# Redesigning a minibinder against a Bacteroidota four helix bundle protein

The target is a four helix bundle protein from Bacteroidota.

Target sequence: MEKIEFIKQFKNRTKKLSVDIILMYNTLKKTEATKVIGYQIIKSATSTAANYRASCISRSKKEFYSKISITVEEADETVFWLEILRDSELASRKIIDPLLKEAEEIVKVVSKARKNTSFD

Starting binder sequence: SEQEEIAEELKEELKEKAEEAMKDPDEEEALKKLLEAAEEMIEEARERGLSKRQIVNILHEVLLWAARKYSPYGTGIRIVLFFLLVEL

Structure prediction before any mutation:
């Protein structure tokens, strides 16, 4: 299934992660800590999705590399903020662990594409 | 060199297969055919001793060309390229 389904679904996965993170944030008690972290994680997650979409319309190898590189950085930052929420216990592991697993998978996939694009 | 000639041969073969694949009016089927053609090219390139760099260059050159030429499928073709880069 598989390969074509992966191809069609990855764009949706990055968008879905952003939405799921927003929904997770809506379940948190609003403190100064959760507001600061929420701003950061929503920004990095939505940037991940937006820059991946931009890579899908790139016109050159250089443009593709640029957009996928930003995607990697923003996805990795999203992982970081999820870890912060988990380790600070501001969000339960039950809520965070599936989001963290998905964010880590996204980082792995886009990092491999970047690595294979950057031969120089 | 011999490797440069092989790379050019495989590039032209992939372009031909991409043109044939893009004739399918069903985008999903067209992209599946393109993916299969690219995977066959990668396998042949490896068997004939091309480097990963050469394979990546063929993929970028042909699939970005195809994405521009067959613009209704252009985003899908670039996503196929992304998938192939992940799988290398």

All structures and binding effects described here are computed predictions, not experimental findings.

## Step 1: F82L and F83W

Against the starting design, our first baseline, F82L with F83W is predicted to lose heavily on binding. Both positions are on binder helix 4. Phe82 sits among the target's Phe6, Phe10, Tyr52, Phe64, Ile68, Val109, Val110 and Ala113, while Phe83 rests on target Lys3, Phe6 and Ile7. The variant cannot be placed reliably, so we have no new contacts to read. Leucine may underfill the hydrophobic pocket, or tryptophan may crowd its edge.

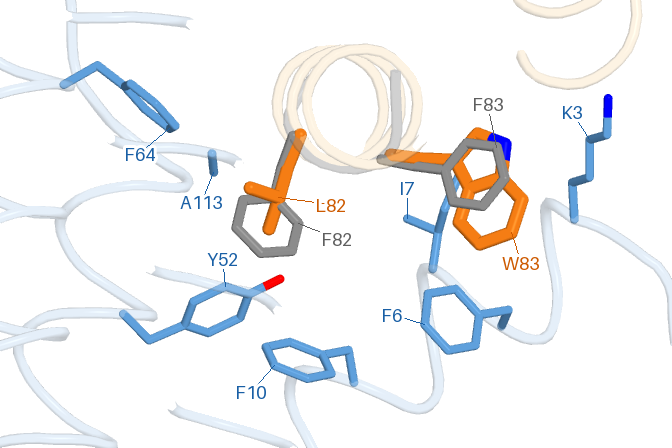
F82L and F83W near target residues including Phe6, Tyr52 and Phe64, with old side chains gray, new ones orange and target residues blue. Throughout, dashed lines are the polar contacts of just the one model drawn; only those that persist from model to model count as bonds in the text.

## Step 2: R68M and F82M

The R68M, F82M variant is predicted to bind much more weakly than the baseline. Arg68, on binder helix 3, only grazes target Arg59, whereas Phe82 fills the pocket. Again no trustworthy arrangement emerges. I suspect the missing ring, since flexible methionine cannot offer the same flat face to aromatic neighbours, though the pair does not isolate it.

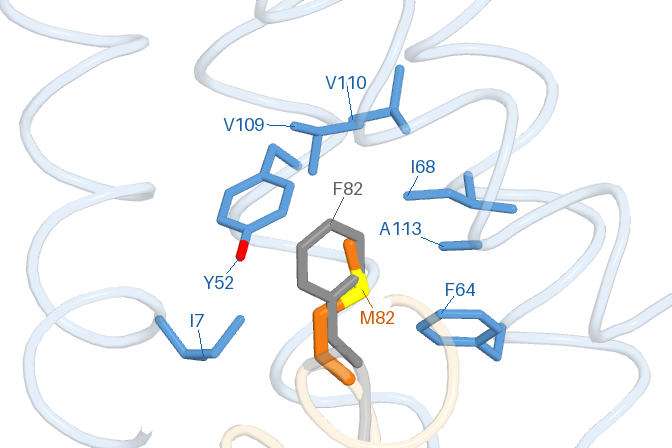
F82M among target residues including Tyr52, Phe64, Ile68 and Val110.

## Step 3: F82G and V86I

With F82G and V86I applied, modelled binding is much reduced. Glycine removes the pocket-filling side chain altogether and tends to loosen a helix. Isoleucine adds just a methyl group to binder Val86, which lies against target Val109 and Ala113. The complex is too uncertain to inspect, but glycine seems the likelier cause.

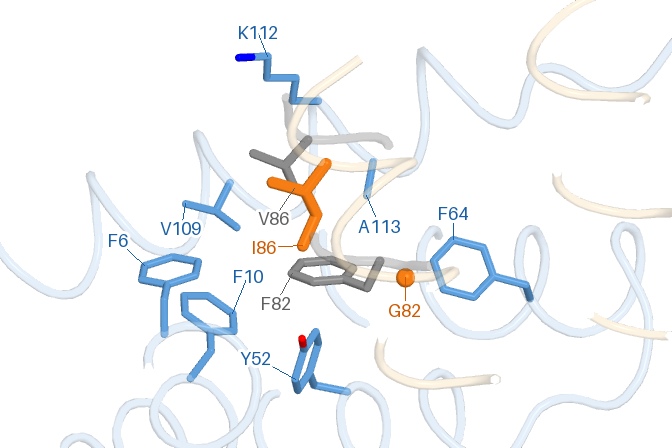
F82G and V86I, with target residues including Phe10, Tyr52, Val109 and Lys112.

## Step 4: L35H and N57F

Against the baseline, L35H with N57F is expected to lose by a wide margin. Leu35, on binder helix 2, leans on target Lys3, and Asn57, on helix 3, hydrogen bonds to target Lys61. Histidine is more polar than leucine, and phenylalanine cannot make that hydrogen bond. Either could matter, and the variant has no dependable placement to tell us which.

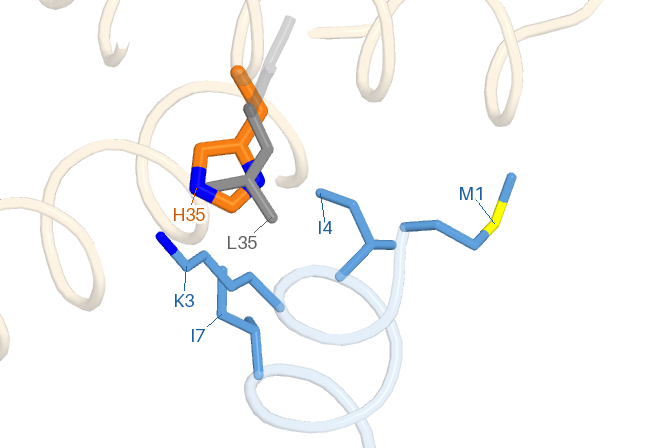
L35H beside target Met1, Lys3, Ile4 and Ile7.

## Step 5: T75E and R78Q

The T75E, R78Q variant is predicted to show stronger binding than the baseline. On binder helix 4, Thr75 hardly reaches the target, but Glu75 forms a salt bridge with its Lys11. Gln78 keeps the arginine's contacts with target Cys56, Ile57 and the Ser58 backbone, and adds another hydrogen bond to Ser58. Binder His60 also trades target Thr117 for Phe64. A less positive helix plausibly suits this lysine-rich surface. Both changes enter the baseline.

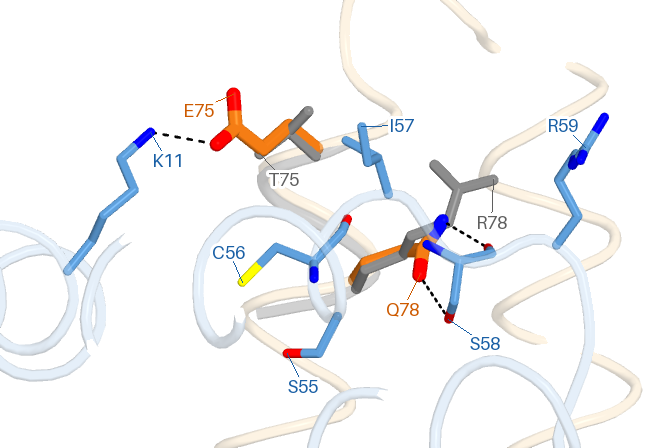
T75E and R78Q facing target Lys11 and the stretch from Ser55 to Arg59.

## Step 6: K52P and V86I

With K52P and V86I applied, predicted binding is reduced. Proline at position 52 of binder helix 3 gives up the lysine's hydrogen bond to target Asn116 and makes no lasting contact of its own. Binder Ile86 keeps target Val109 and picks up Ala113 and a backbone hydrogen bond to Lys112. That points toward the proline as the cost, without proving it.

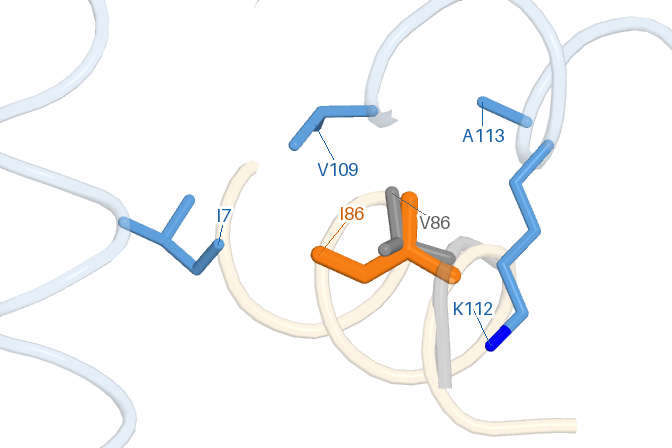
V86I with target Ile7, Val109, Lys112 and Ala113.

## Step 7: K32E and H60F

Against the baseline, K32E with H60F is predicted to win on binding. On binder helix 3, Phe60 retains the histidine's contacts with target Lys61 and Phe64 and also reaches Thr117. On helix 2, Glu32 gives up the lysine's salt bridge to target Glu2 and only brushes Met1 and Ile4, while binder Glu28 gains a bridge to target Lys8. A nonpolar ring beside Phe64 may be what outweighs the losses, which include binder Gln78's extra hydrogen bond. Both changes are carried forward.

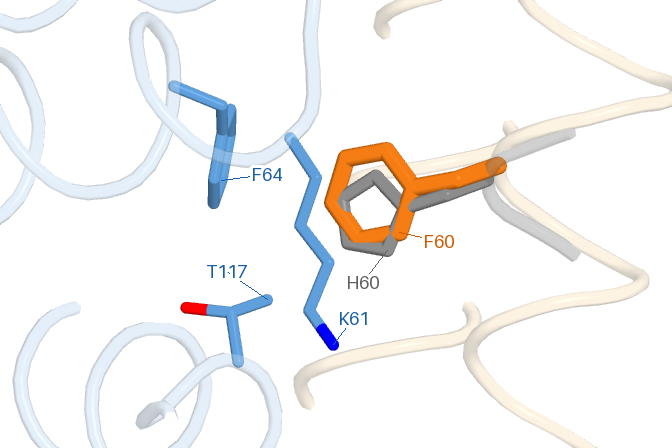
H60F against target Lys61, Phe64 and Thr117.

## Step 8: E28R and L85Q

The E28R, L85Q variant is expected to show far weaker binding than the baseline. Binder Glu28 pairs with target Lys8, and Leu85, on helix 4, covers target Phe64 and Ala113. Neither replacement holds a steady contact, and the binder adopts a different pose. Reversing a charge near a lysine and putting an amide on a hydrophobic patch are both credible causes.

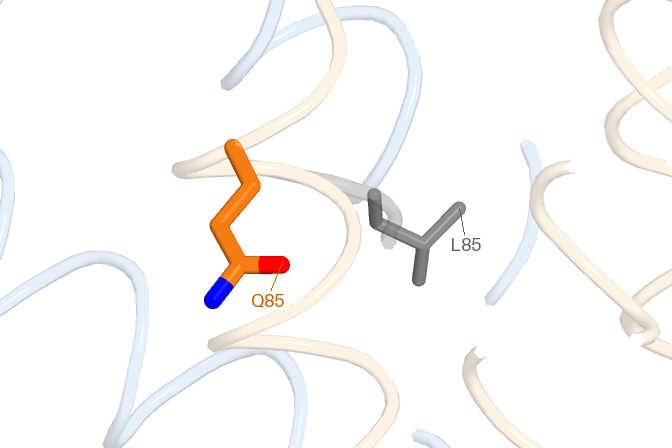
L85Q, with the old binder laid onto the new pose and no target residue near enough to draw.

## Step 9: Q78Y and L85Y

With Q78Y and L85Y applied, computed binding is sharply reduced. Binder Tyr78 still lies on target Cys56 and Ile57 but lacks the glutamine's hydrogen bonds to the backbone of Cys56 and Ser58. Binder Tyr85 keeps target Phe64 and exchanges Ala113 for Thr117. Meanwhile binder Phe60 loses both Phe64 and Thr117, which suggests that the bulkier residue at 85 pushes it aside.

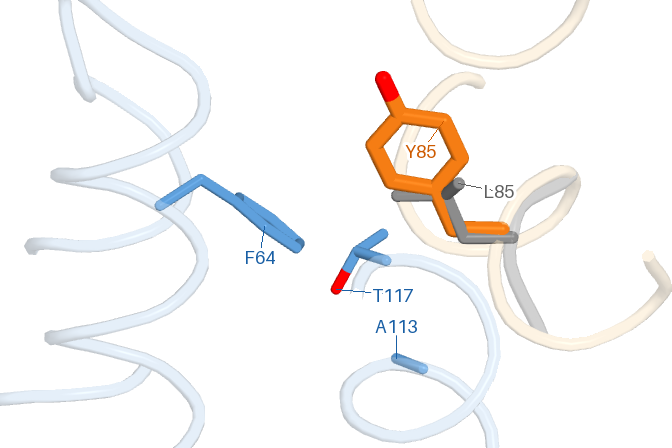
L85Y beside target Phe64, Ala113 and Thr117.

## Step 10: V56H and E75F

Against the baseline, V56H with E75F is predicted to lose badly. On binder helix 3, His56 hydrogen bonds to the backbone of target Asn116, which valine scarcely reaches. Binder Phe75 spreads over the target's Lys11, Arg53, Cys56 and Ile57. However, the Lys11 salt bridge disappears, as does binder Lys52's hydrogen bond to Asn116. The added packing apparently cannot replace those polar pairings.

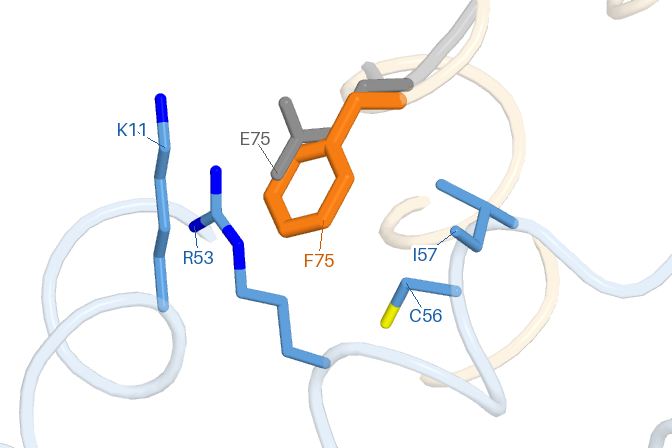
E75F with the target's Lys11, Arg53, Cys56 and Ile57.

## Step 11: L35V and Q78S

The L35V, Q78S variant is expected to bind more weakly than the baseline. Binder Val35 still meets target Lys3. Binder Ser78 holds on to target Cys56 but loses Ile57 and the hydrogen bond to the Ser58 backbone. My reading is that serine is too short to span the end of this target helix and the following loop.

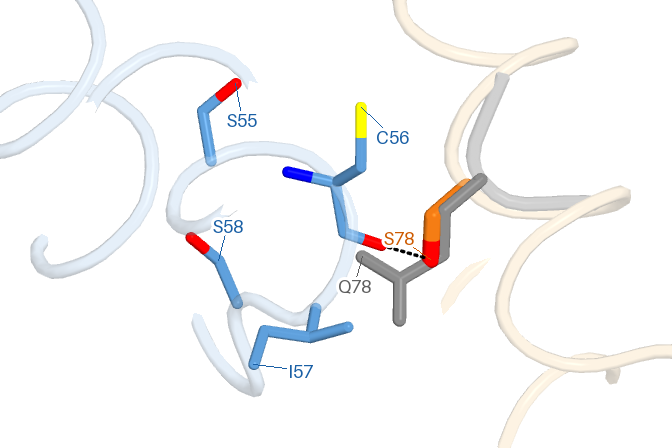
Q78S next to target Ser55, Cys56, Ile57 and Ser58.

## Step 12: R53K and I79A

With R53K and I79A applied, modelled binding is enhanced. Arg53 of binder helix 3 has no stable partner, whereas Lys53 hydrogen bonds to the backbone of target Asp120. On helix 4, Ala79 surrenders the isoleucine's packing against target Ile7 and Cys56, only skimming Ile7. The new bond may outweigh that loss, or a smaller residue may let the helix settle more comfortably. Both changes join the baseline.

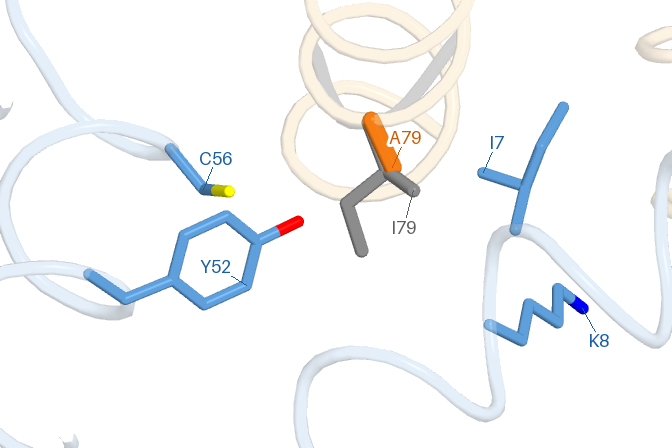
I79A near target Ile7, Lys8, Tyr52 and Cys56.

## Step 13: K52R and F83E

Against the baseline, K52R with F83E is expected to lose a great deal of binding. Binder Arg52 preserves the hydrogen bond to target Asn116, so suspicion falls on Glu83. It keeps target Ile7 but loses Lys3, despite their opposite charges, and binder Phe82 slips off target Ile68. A carboxylate is probably costly to strip of water on this hydrophobic rim.

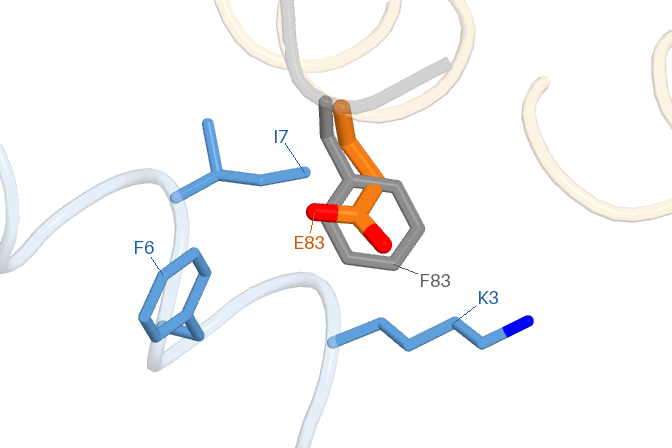
F83E against target Lys3, Phe6 and Ile7.

## Step 14: K53R and F82M

The K53R, F82M variant is predicted to show weaker binding than the baseline. Binder Arg53 touches target Asp120 without the lysine's hydrogen bond. Binder Met82 retains target Tyr52, Phe64 and Ala113 and adds Ile7, but no longer reaches Phe10, Ile68, Val109 or Val110. Methionine seems to fill only part of the pocket, consistent with step 2, although the reversal at 53 may contribute.

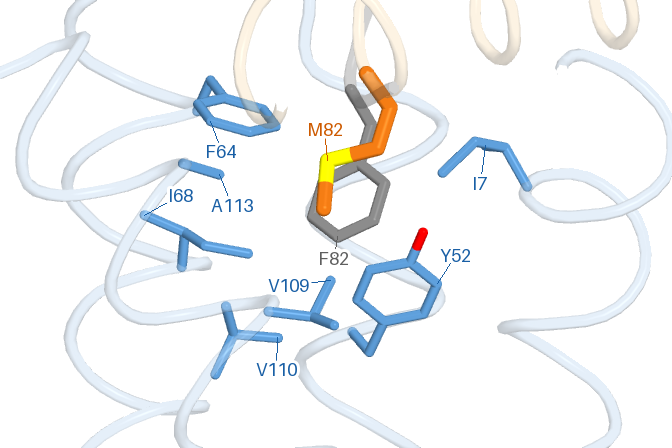
F82M with target residues including Ile7, Tyr52, Phe64 and Ala113.

## Step 15: L31R and F60N

With L31R and F60N applied, computed binding is greatly reduced. Position 31, on binder helix 2, is marginal to the interface with either residue. Binder Asn60 keeps target Lys61 but lets go of Phe64 and Thr117, and binder Asn57 loses its hydrogen bond to Lys61. Taken with step 7, this suggests that position 60 benefits from a large nonpolar ring.

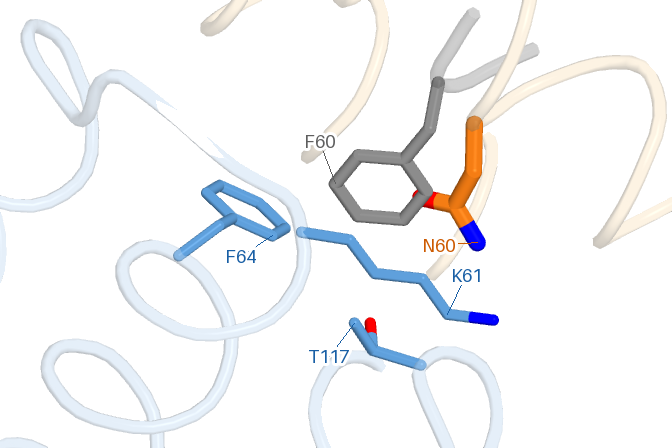
F60N facing target Lys61, Phe64 and Thr117.

## Step 16: E28Y and A79F

Against the baseline, E28Y with A79F is predicted to lose on binding. Both old side chains make only glancing contact in this baseline. Binder Tyr28 lies on target Met1 and Ile4 and hydrogen bonds to the Met1 backbone, while Phe79 meets target Ile7, Lys11 and Cys56. These gains do not explain the result. One clue is that binder Phe82 loses target Ile68, so bulk at 79 may lift it in the pocket.

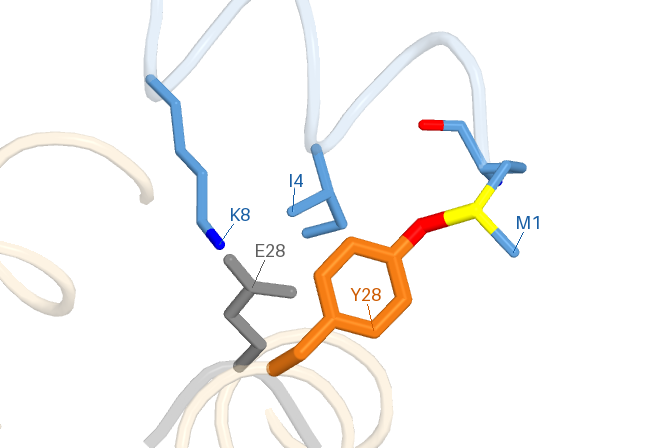
E28Y beside target Met1, Ile4 and Lys8.

## Step 17: E29I and E32L

The E29I, E32L variant is expected to bind on par with the baseline. On binder helix 2, position 29 goes from a faint touch on target Met1 to no steady contact. Leu32 drops the glutamate's hydrogen bond to the Met1 backbone and just grazes target Ile4. Hydrophobic residues seem to find little to grip at this edge, and the baseline keeps both glutamates.

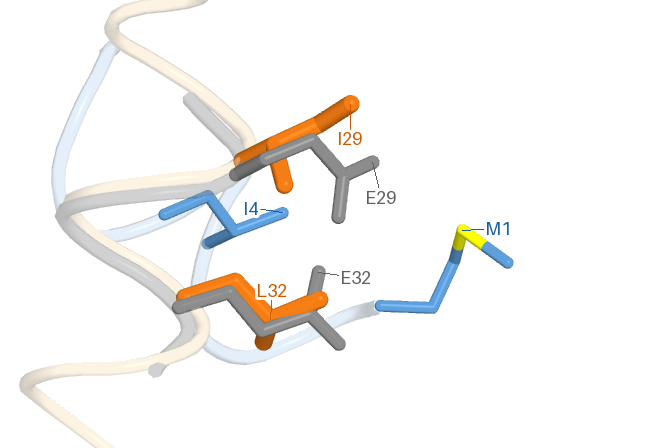
E29I and E32L near target Met1 and Ile4.

## Step 18: G76K and L88F

With G76K and L88F applied, predicted binding is enhanced. At the binder's C terminus, Phe88 rests against target Asn116, which leucine hardly reaches. Binder Lys76 only brushes target Ile7, where glycine has no steady contact, but replacing glycine may stabilize helix 4. Nearby, binder Glu75 and Val80 gain packing on target Ile57 and Ile7 respectively, although Gln78 loses its bond to the target Cys56 backbone. Either change could be responsible, and both are kept.

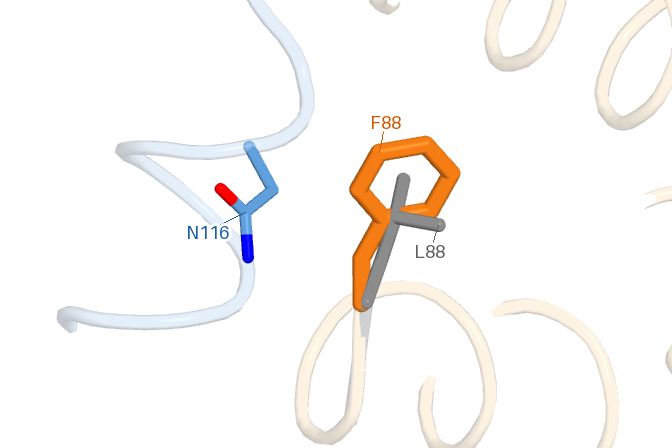
L88F next to target Asn116.

## Step 19: E39D and F83N

Against the baseline, E39D with F83N is expected to lose heavily. Asp39, on binder helix 2, maintains the salt bridge to target Lys3, and binder Asn83 touches target Lys3, Phe6 and Ile7 just as phenylalanine does. The contacts alone therefore do not account for the drop. As in step 13, I infer that a polar group is a poor cover for this hydrophobic surface.

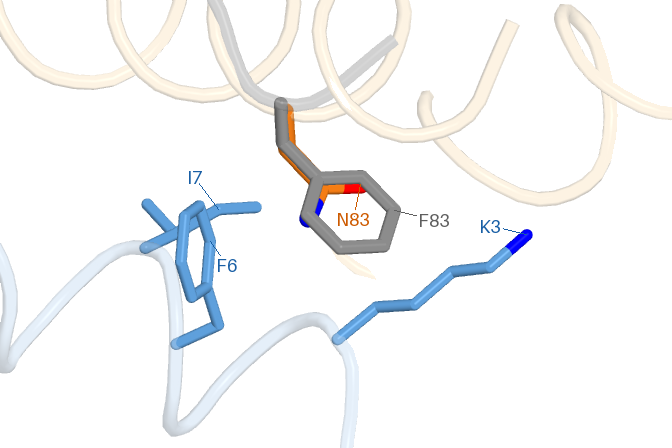
F83N with target Lys3, Phe6 and Ile7.

## The final design

The best design is the baseline from step 18, carrying K32E, R53K, H60F, T75E, G76K, R78Q, I79A and L88F. It is predicted to bind far better than the starting design, and its interface is modelled with confidence.

Final binder sequence: SEQEEIAEELKEELKEKAEEAMKDPDEEEALEKLLEAAEEMIEEARERGLSKKQIVNILFEVLLWAARKYSPYGEKIQAVLFFLLVEF

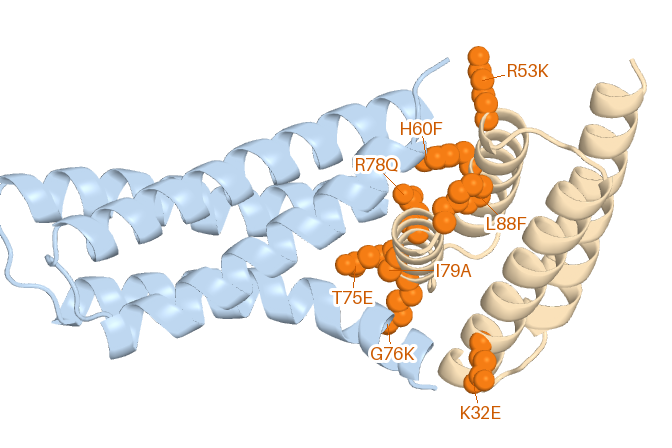
The whole final complex, with the target pale blue, the binder pale orange and side chains that differ from the start as orange spheres.

## What this target wants from a binder

The predictions favor a hydrophobic core on binder helix 4: Phe82 in the pocket lined by target Phe10, Tyr52, Ile68 and Val110, Phe83 over target Phe6 and Ile7, and Leu85 against target Phe64 and Ala113. Phe60 extends that core from helix 3. Because the changes come in pairs, each single-position preference remains an inference.

Around the core, the models favor polar side chains with the charge and reach to meet a particular partner. Binder Glu28, Glu39 and Glu75 pair with target Lys8, Lys3 and Lys11 respectively, while binder Gln78, Lys52 and Asn57 hydrogen bond to the target's Ser58 backbone, Asn116 and Lys61. A small residue at binder position 79, lysines at 53 and 76, and a ring at 88 also accompany predicted gains.

The predictions argue against giving up the ring at 82, putting small polar or charged residues at 60 or 83, and replacing Leu85 with an amide or a bulky ring. They also disfavor trading the polar residues at 75 and 78 for aromatics. Touching more of this target does not by itself improve predicted binding, particularly when an established contact is lost in exchange.